# Mutations in an antibody Fv modelled against a Caballeronia host attachment protein

The target was a host attachment protein from unclassified Caballeronia, or possibly one domain of it: MTAITWVLAADGRRARIFETRGLALDLQQVEDIRNPALQAADSIDKGRDSFAKALASFLEESRLRHRFDRLRLAVEPEFLGALRERLSSETLKLVYEARSNEVSNVNVQDARR

The starting Fv, with VH and VL each numbered sequentially, was: VH: EVQLVESGGGLVQPGGSLRLSCAASGFDLDDYRMHWVRQAPGKGLEWVASIWAILDKTSYADSVKGRFTISADTSKNTAYLQMNSLRAEDTAVYYCARSDHLLLSYWGQGTLVTVSS VL: DIQMTQSPSSLSASVGDRVTITCRASQSIYNDLAWYQQKPGKAPKLLIYSASSLQSGVPSRFSGSRSGTDFTLTISSLQPEDFATYYCQQYYDTSWTFGQGTKVEIK

Predicted structure:
């Protein structure tokens, strides 16, 4: 059985999701989401909080649809707290620490490109 | 208290256009995926369209692709369904709904659209 | 699209009866199935999610089960307020689809 791994590279402005199977290092970008609230005159804190809520719900929906077996968070430290606070306990159980020969080359800077 | 109030239904001729509104209260529309579900008289439920405004994601049933457009104005906390090129088979009660993680937990009262000559 | 085939289309039952409604998916949808109740002139109400989980506030006489692509809603002892139309819905695919409905009527 080949596990599907998602890597979330995100900050308060943008989230990108990369997918791979098993031990492959060939990451495929499956999502590229920009926070539209940062283009408005609204509060930056509200816009980041709403983005964290939406991302947590997107991950929960994706988990419920069986789109990934493991999740790595490559998330800017200041945004990570907001995101983790909103992740379900079931999604948090799938959060995976990096291991040798897995998705080790993706980091938070990939969200900024 | 979560409330969804649809408006904009009415009588329209085939080929005409109509815009439905769904005014949301008790929650921030930015935080949730919103949906339109319709029900023809005496018939079952049919999902029409969904929008997740903050993620800029929309989806449509095949029966309405190219004719209907779902949108949201987050400053007014309101979702919309623009219906163009209307057909007799589009006659239905149109419900606005909010999902909680894929589950349609909150529904409006519905607004009737009648497409007839 | 994933087709959801409900049966029966209607049934008549008495208060206290055990009622079973089935729904078949045209492909595997795992447990990504919900059941809704709708009374005349009202919006649908969510009863069951994930095939077998009861929504908050739903009486325990309602239950759901799955065998492969066959899903079942059971009302163990029918009550007067349970006379309604019931719909299954798959949420596995991004194109959500409902069954055609099952009307439960008083005998």

All structures and outcomes described here were computed, and no affinity was measured.

## VH D28Y and K57I

The first mutant combined VH D28Y and K57I. D28 had formed a salt bridge with target K46, while K57 had paired with target E31 and rested against I33 and F58. Predicted binding was greatly reduced, and the Fv could not be placed reliably. Removing two charge pairs was a plausible cause, although their separate costs were unknown.

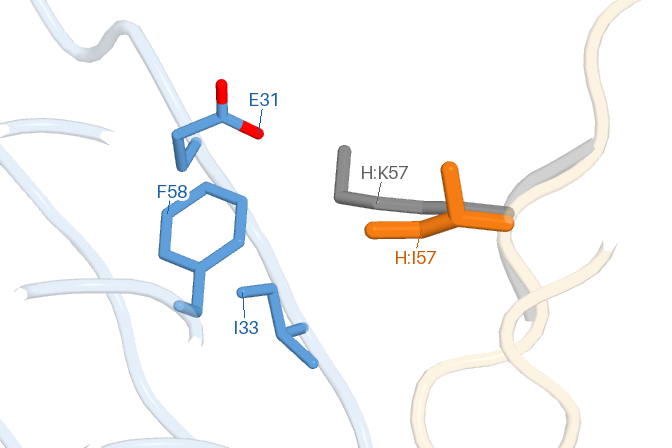
VH K57I near target E31, I33 and F58, with the old side chain in gray, the new one in orange and target residues in blue. The close-ups each come from a single predicted structure, whose polar contacts are dashed; the discussion ignores those that don't recur across predictions.

## VH I54L and L55F

VH I54L and L55F altered neighbours in CDR-H2, where I54 had touched target P36 and S50, and L55 had lain against target I33, A54 and F58. The pair sharply reduced predicted binding, leaving no dependable model of the complex. Both positions stayed hydrophobic, so shape or bulk may have been the difficulty.

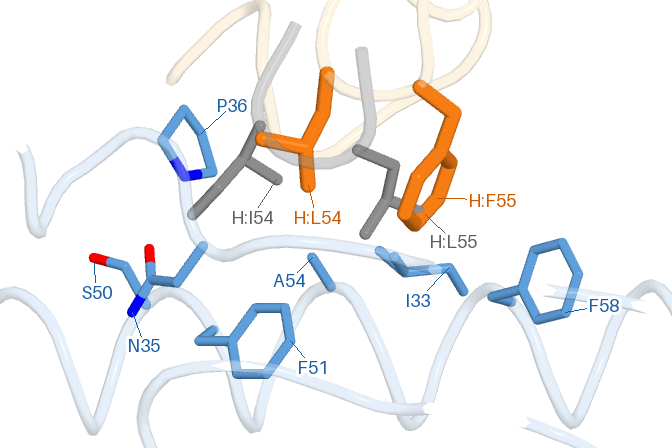
VH I54L and L55F near target I33, P36, S50, A54 and F58.

## VL D32L

VL D32L replaced a CDR-L1 aspartate that had only grazed target L64 and H66. Predicted binding improved greatly, and this mutant became the parent sequence. The leucine packed against target L64 and R65, while VL Y92 gained packing and a backbone hydrogen bond with R65. Removing a carboxylate from beside the nonpolar L64 probably let the VL loops settle against this helix.

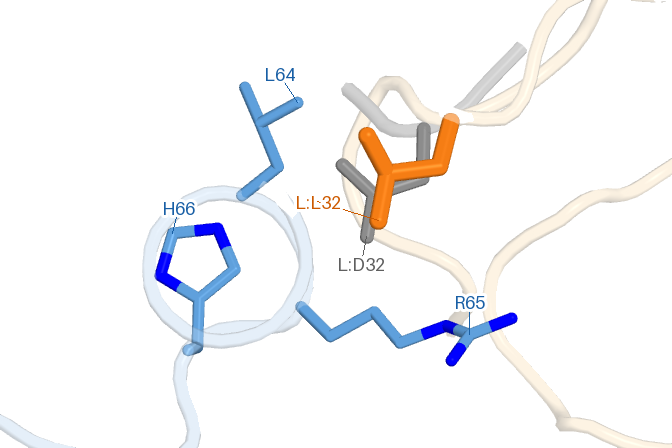
VL D32L near target L64, R65 and H66.

## VL L32S

VL L32S exchanged that leucine, in contact with target L64 and R65, for a small polar residue. Predicted binding was essentially unchanged, and leucine was retained. Serine hydrogen-bonded to the backbone of target L64, although VH L102 lost contact with L64 and VL D93 lost its backbone bond to target R65. The earlier gain therefore seemed to owe more to removing aspartate than to adding hydrophobic bulk.

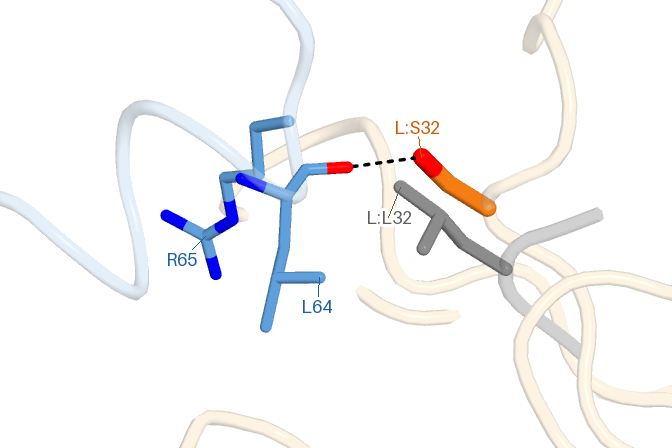
VL L32S near target L64 and R65.

## VH L29F, L102I and L104M

Of the residues changed by VH L29F, L102I and L104M, only L102 in CDR-H3 had touched the target consistently, at E61, L64 and R65. Predicted binding remained about the same, and the mutations were not adopted. Isoleucine kept all three partners, while F29 and M104 made no lasting contact. Small gains and losses of packing elsewhere in VH may have cancelled.

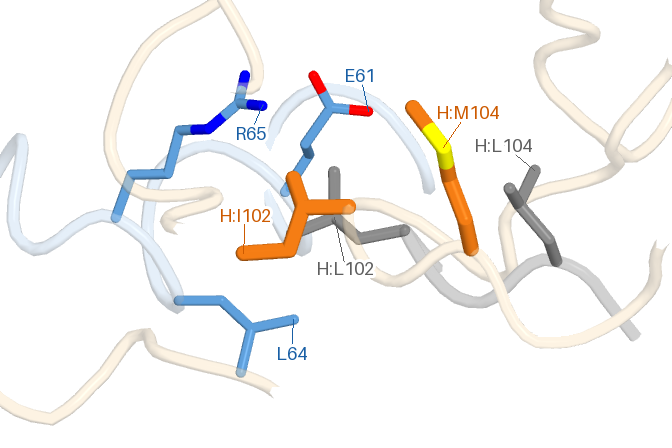
VH L102I and L104M near target E61, L64 and R65.

## VH I54L with VL L32D and T94Q

VH I54L was combined with VL L32D and T94Q. In the parent sequence, I54 had contacted target S50, L32 had packed against target L64 and R65, and T94 had brushed R65. Predicted binding was reduced. VH L54 reached target P36 and A54 as well as S50, and VL Q94 remained peripheral. The restored VL D32 hydrogen-bonded to target H66, and VL Y92 shifted from R65 to H66. This undid contacts gained with D32L, making the aspartate the likeliest cause.

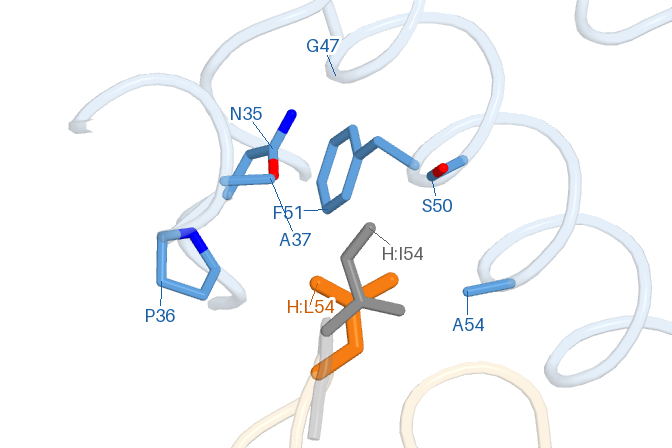
VH I54L near target P36, S50 and A54.

## VH L102I with VL N31D

VH L102I, at the position facing target E61, L64 and R65, was paired with VL N31D, at one without stable contacts. This combination reduced predicted binding. Isoleucine again preserved the local packing and D31 stayed clear of the target, but VH K57 lost target F58 and VL D93 lost its backbone bond to target R65. The added CDR-L1 charge may have acted indirectly, though the contacts gave no clear explanation.

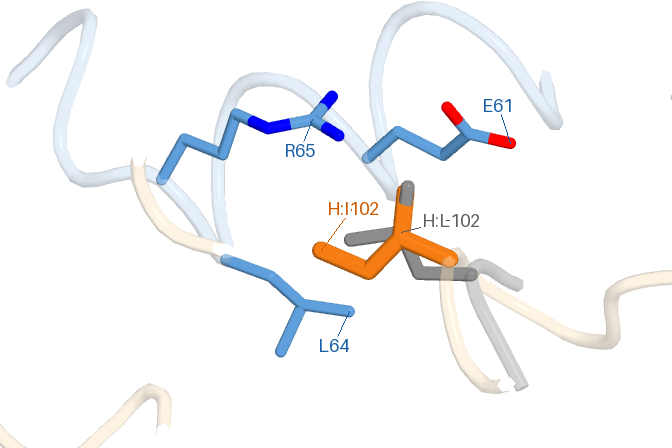
VH L102I near target E61, L64 and R65.

## VH R33T and L55H with VL D93K

This mutant carried VH R33T and L55H with VL D93K. R33 had formed a salt bridge with target E61, despite lying near the positive R65. L55 had covered target I33, F51, A54 and F58, and D93 had made a backbone hydrogen bond with R65. A large reduction in predicted binding followed. VH T33 made no persistent contact, VH H55 retained only I33, and VL K93 scarcely reached R65. Losing the charge pair, placing a polar ring on a hydrophobic patch and bringing lysine near arginine could each have contributed.

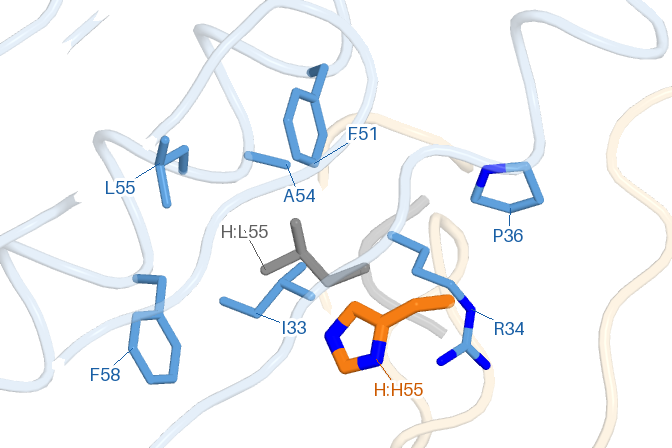
VH L55H near target I33, F51, A54 and F58.

## VH K57V with VL D93S

VH K57V removed the lysine that had engaged target E31, I33 and F58, and VL D93S altered a residue with a backbone bond to target R65. Predicted binding was much reduced, with no credible docked arrangement. Both mutants lacking K57 had now behaved this way, suggesting that a branched hydrocarbon could not replace its reach and charge, although each carried a second mutation.

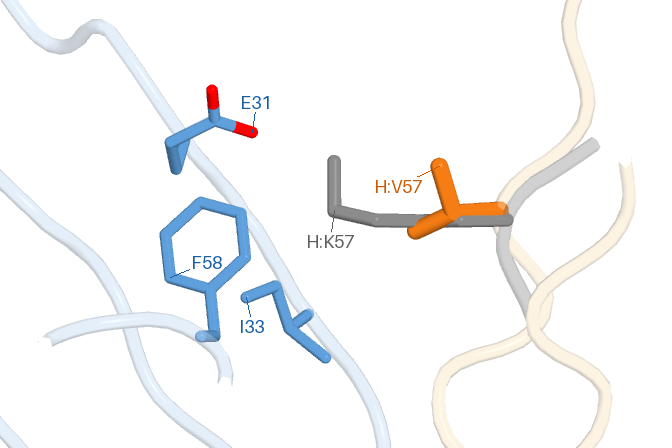
VH K57V near target E31, I33 and F58.

## VH W52F and S105D with VL W96Y

VH W52F and S105D were introduced with VL W96Y. W52 had spanned target A54, S57, F58 and E61, S105 had lacked regular contacts, and W96 had just reached target R65. Predicted binding improved, and all three were carried forward. VH F52 touched only A54 and S57, while VH D105 and VL Y96 added no substantial contact. Elsewhere, VH R33 was no longer close to target R65, and VH H101 gained target L64, though some other packing was lost. Smaller rings may have eased the fit and relieved repulsion, but no mutation could be credited individually.

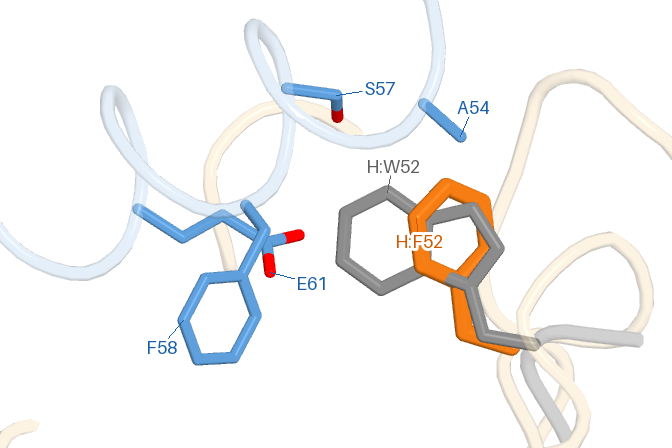
VH W52F near target A54, S57, F58 and E61.

## VH H101D with VL L32M and Y91L

VH H101D accompanied VL L32M and Y91L. H101 had rested on target E60 and L64, L32 had touched target R65, and Y91 had bonded to R65 through the backbone. Together they greatly reduced predicted binding. VL M32 packed on L64, and VL L91 kept the backbone bond. VH D101 hydrogen-bonded to target S57 but sat beside the negative E60, and that repulsion was the most evident liability.

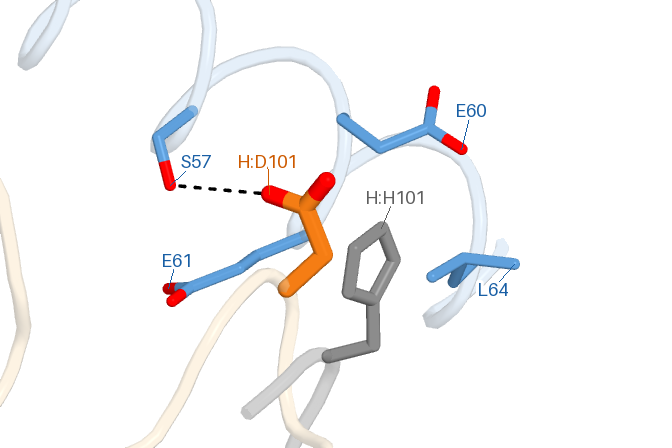
VH H101D near target S57, E60, E61 and L64.

## VH L29F and L102I

VH L29F and L102I were revisited without L104M. As before, L29 had made no consistent contact, and L102 had packed against target E61, L64 and R65. Predicted binding was improved, giving a new parent sequence. Neither residue changed partners, but VH D28 gained a salt bridge with target K53, and VH R33 hydrogen-bonded to the side chain and backbone of target S57. VL L32 lost its packing on R65. F29 may have repositioned CDR-H1 from within. The contrast with the earlier triple mutant could have reflected either the absence of M104 or the intervening mutations.

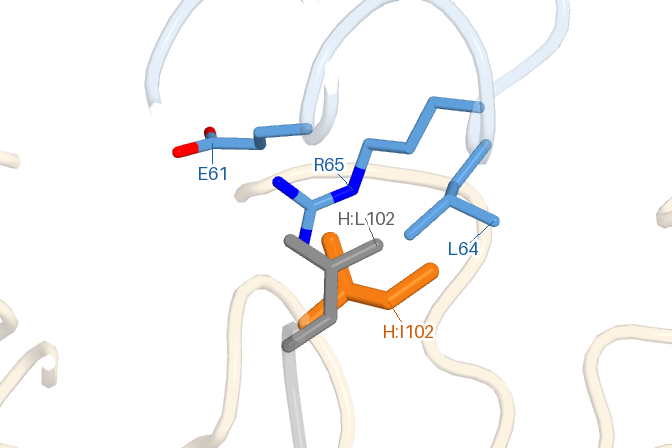
VH L102I near target E61, L64 and R65.

## VH F52Y

VH F52Y added a hydroxyl to the ring lying against target A54 and S57. This left predicted binding effectively unchanged, and phenylalanine was kept. Tyrosine made the same contacts, so the hydroxyl appeared to be accommodated without finding a partner.

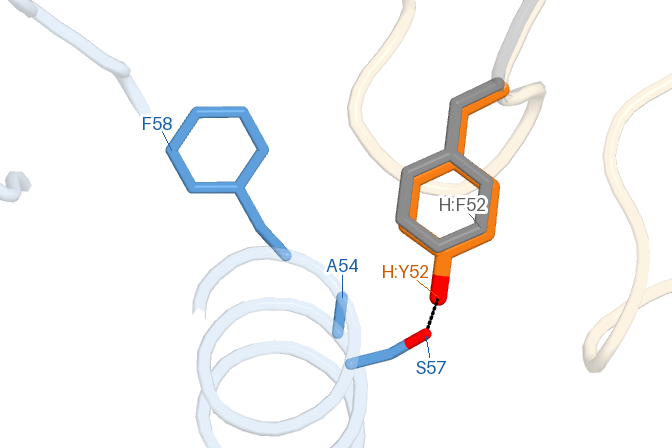
VH F52Y near target A54, S57 and F58.

## VH I102Y with VL T94D

VH I102Y enlarged the residue packed against target E61, L64 and R65, while VL T94D changed one that had skimmed E61 and R65. Predicted binding was strongly reduced. VL D94 formed a salt bridge with R65, and VL Y92 gained a hydrogen bond to target R67. However, VH Y102 lost L64, and the VH bonds from D28 to target K53 and from R33 to target S57 disappeared. The bulky ring or the new charge pair may have shifted the Fv toward VL contacts at the expense of CDR-H1.

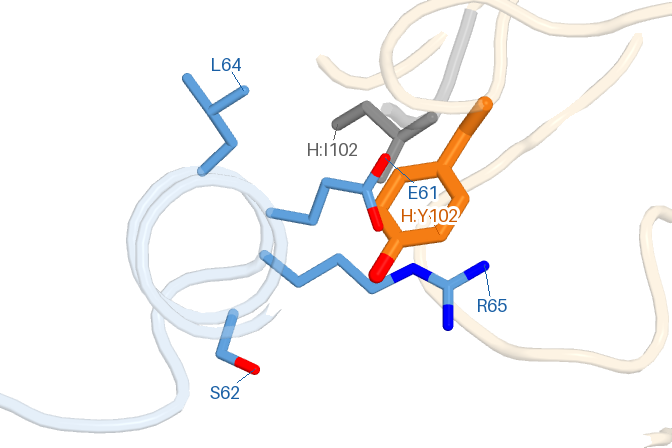
VH I102Y near target E61, L64 and R65.

## VH L55I

VH L55I moved the branch point of a side chain touching target I33, F51 and A54. No appreciable change in predicted binding resulted, and the parent sequence stood. Isoleucine lost A54 but kept I33 and F51, suggesting that either aliphatic shape covered this patch adequately.

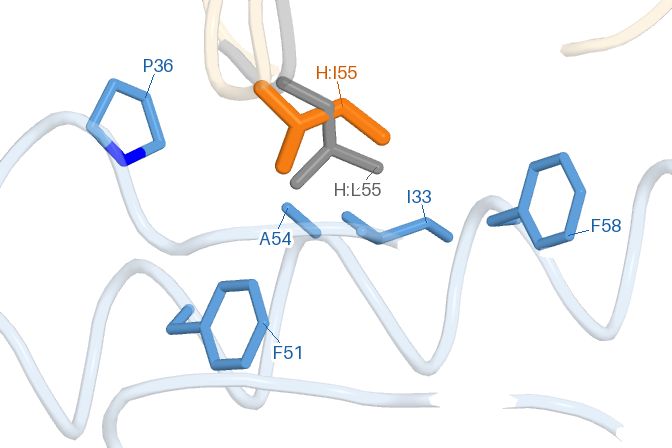
VH L55I near target I33, F51 and A54.

## VH R33D and F52H with VL L32D

VH R33D and F52H were combined with VL L32D. R33 had bonded to target S57 and E61, F52 had packed on target A54 and S57, and L32 had lightly touched target L64, R65 and H66. Predicted binding was reduced by a wide margin. VH D33 faced E61 with a like charge, and VH H52 retained only A54. VL D32 again bonded to H66 as VL Y92 left R65. The charge reversal and the returning aspartate probably weakened both chains' contributions.

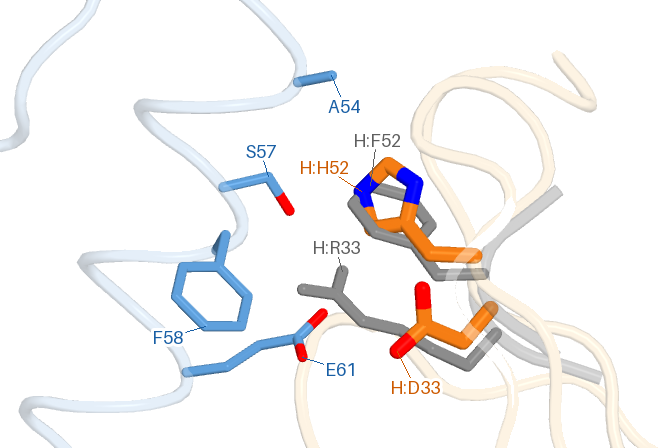
VH R33D and F52H near target A54, S57, F58 and E61.

## VL T94A

VL T94A trimmed a threonine in marginal contact with target E61 and R65. Predicted binding was practically unchanged, and the mutation was not kept. Alanine still grazed R65, so the threonine hydroxyl had apparently contributed little.

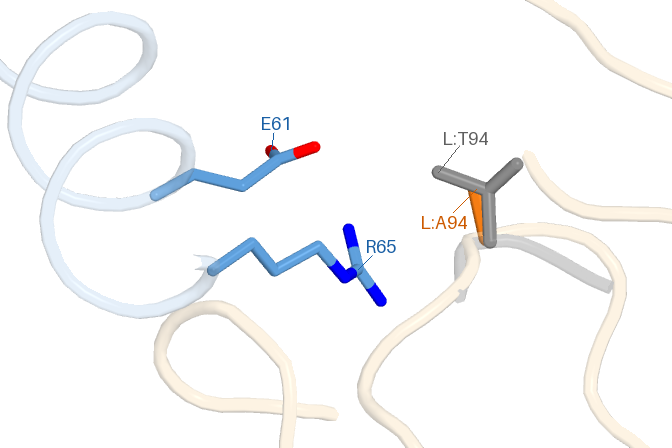
VL T94A near target E61 and R65.

## VH D28E with VL L32F and Y91K

VH D28E was made together with VL L32F and Y91K. D28 had paired with target K53, L32 had lain at the edge of target L64, R65 and H66, and Y91 had made a backbone bond with R65. Predicted binding was severely reduced, and no trustworthy complex emerged. Lysine near R65 or crowding by phenylalanine might have been responsible, but no contacts were available to test either idea.

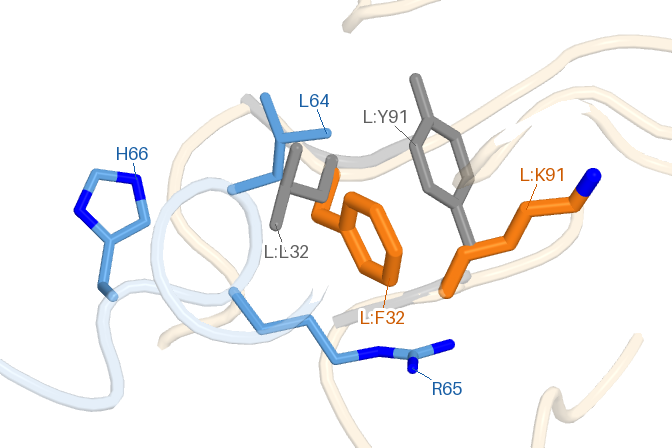
VL L32F and Y91K, superimposed on the parent pose, near target L64, R65 and H66.

## The final design and the preferences of the target

The best design carried VH L29F, W52F, L102I and S105D with VL D32L and W96Y. Its interface was modelled with confidence, and predicted binding was greatly improved over the starting Fv.

Its sequence was: VH: EVQLVESGGGLVQPGGSLRLSCAASGFDFDDYRMHWVRQAPGKGLEWVASIFAILDKTSYADSVKGRFTISADTSKNTAYLQMNSLRAEDTAVYYCARSDHILLDYWGQGTLVTVSS VL: DIQMTQSPSSLSASVGDRVTITCRASQSIYNLLAWYQQKPGKAPKLLIYSASSLQSGVPSRFSGSRSGTDFTLTISSLQPEDFATYYCQQYYDTSYTFGQGTKVEIK

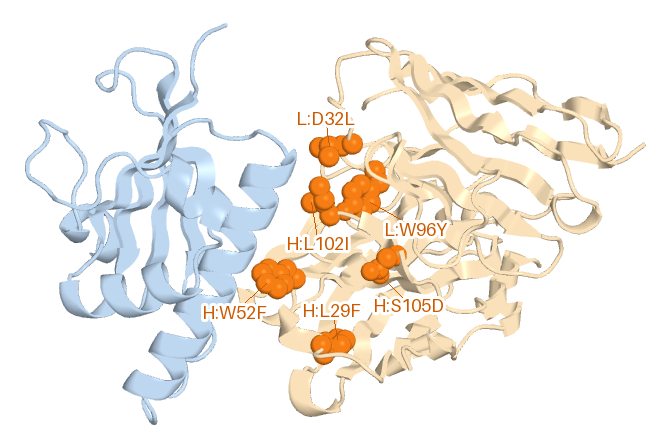
The final complex, with the target in pale blue, the Fv in pale orange and side chains differing from the start as orange spheres.

The predictions favored complementary charges along the site: VH D28 and D31 against target K53, VH R33 against target E61 and S57, and VH K57 against target E31. Between these, they favored moderately sized packing residues. Phenylalanine or tyrosine suited VH 52 over target A54 and S57, leucine or isoleucine suited VH 55 over target I33 and F51, and VH I54 rested on target A54. In CDR-H3, H101 lay along target S57, E60, E61 and L64, with isoleucine or leucine at 102 against E61, L64 and R65.

In VL, the models favored an uncharged residue such as leucine or serine at 32. Y91, Y92 and Y96 hydrogen-bonded to target R65, the first two through the backbone, while Y30 packed on target H66.

The clearest feature to avoid was aspartate at VL 32. The predictions also disfavored mutants that removed VH R33 or K57, placed acids opposite target E60 or E61, or put rings at VH 55 or 102, although these were all tested alongside other mutations.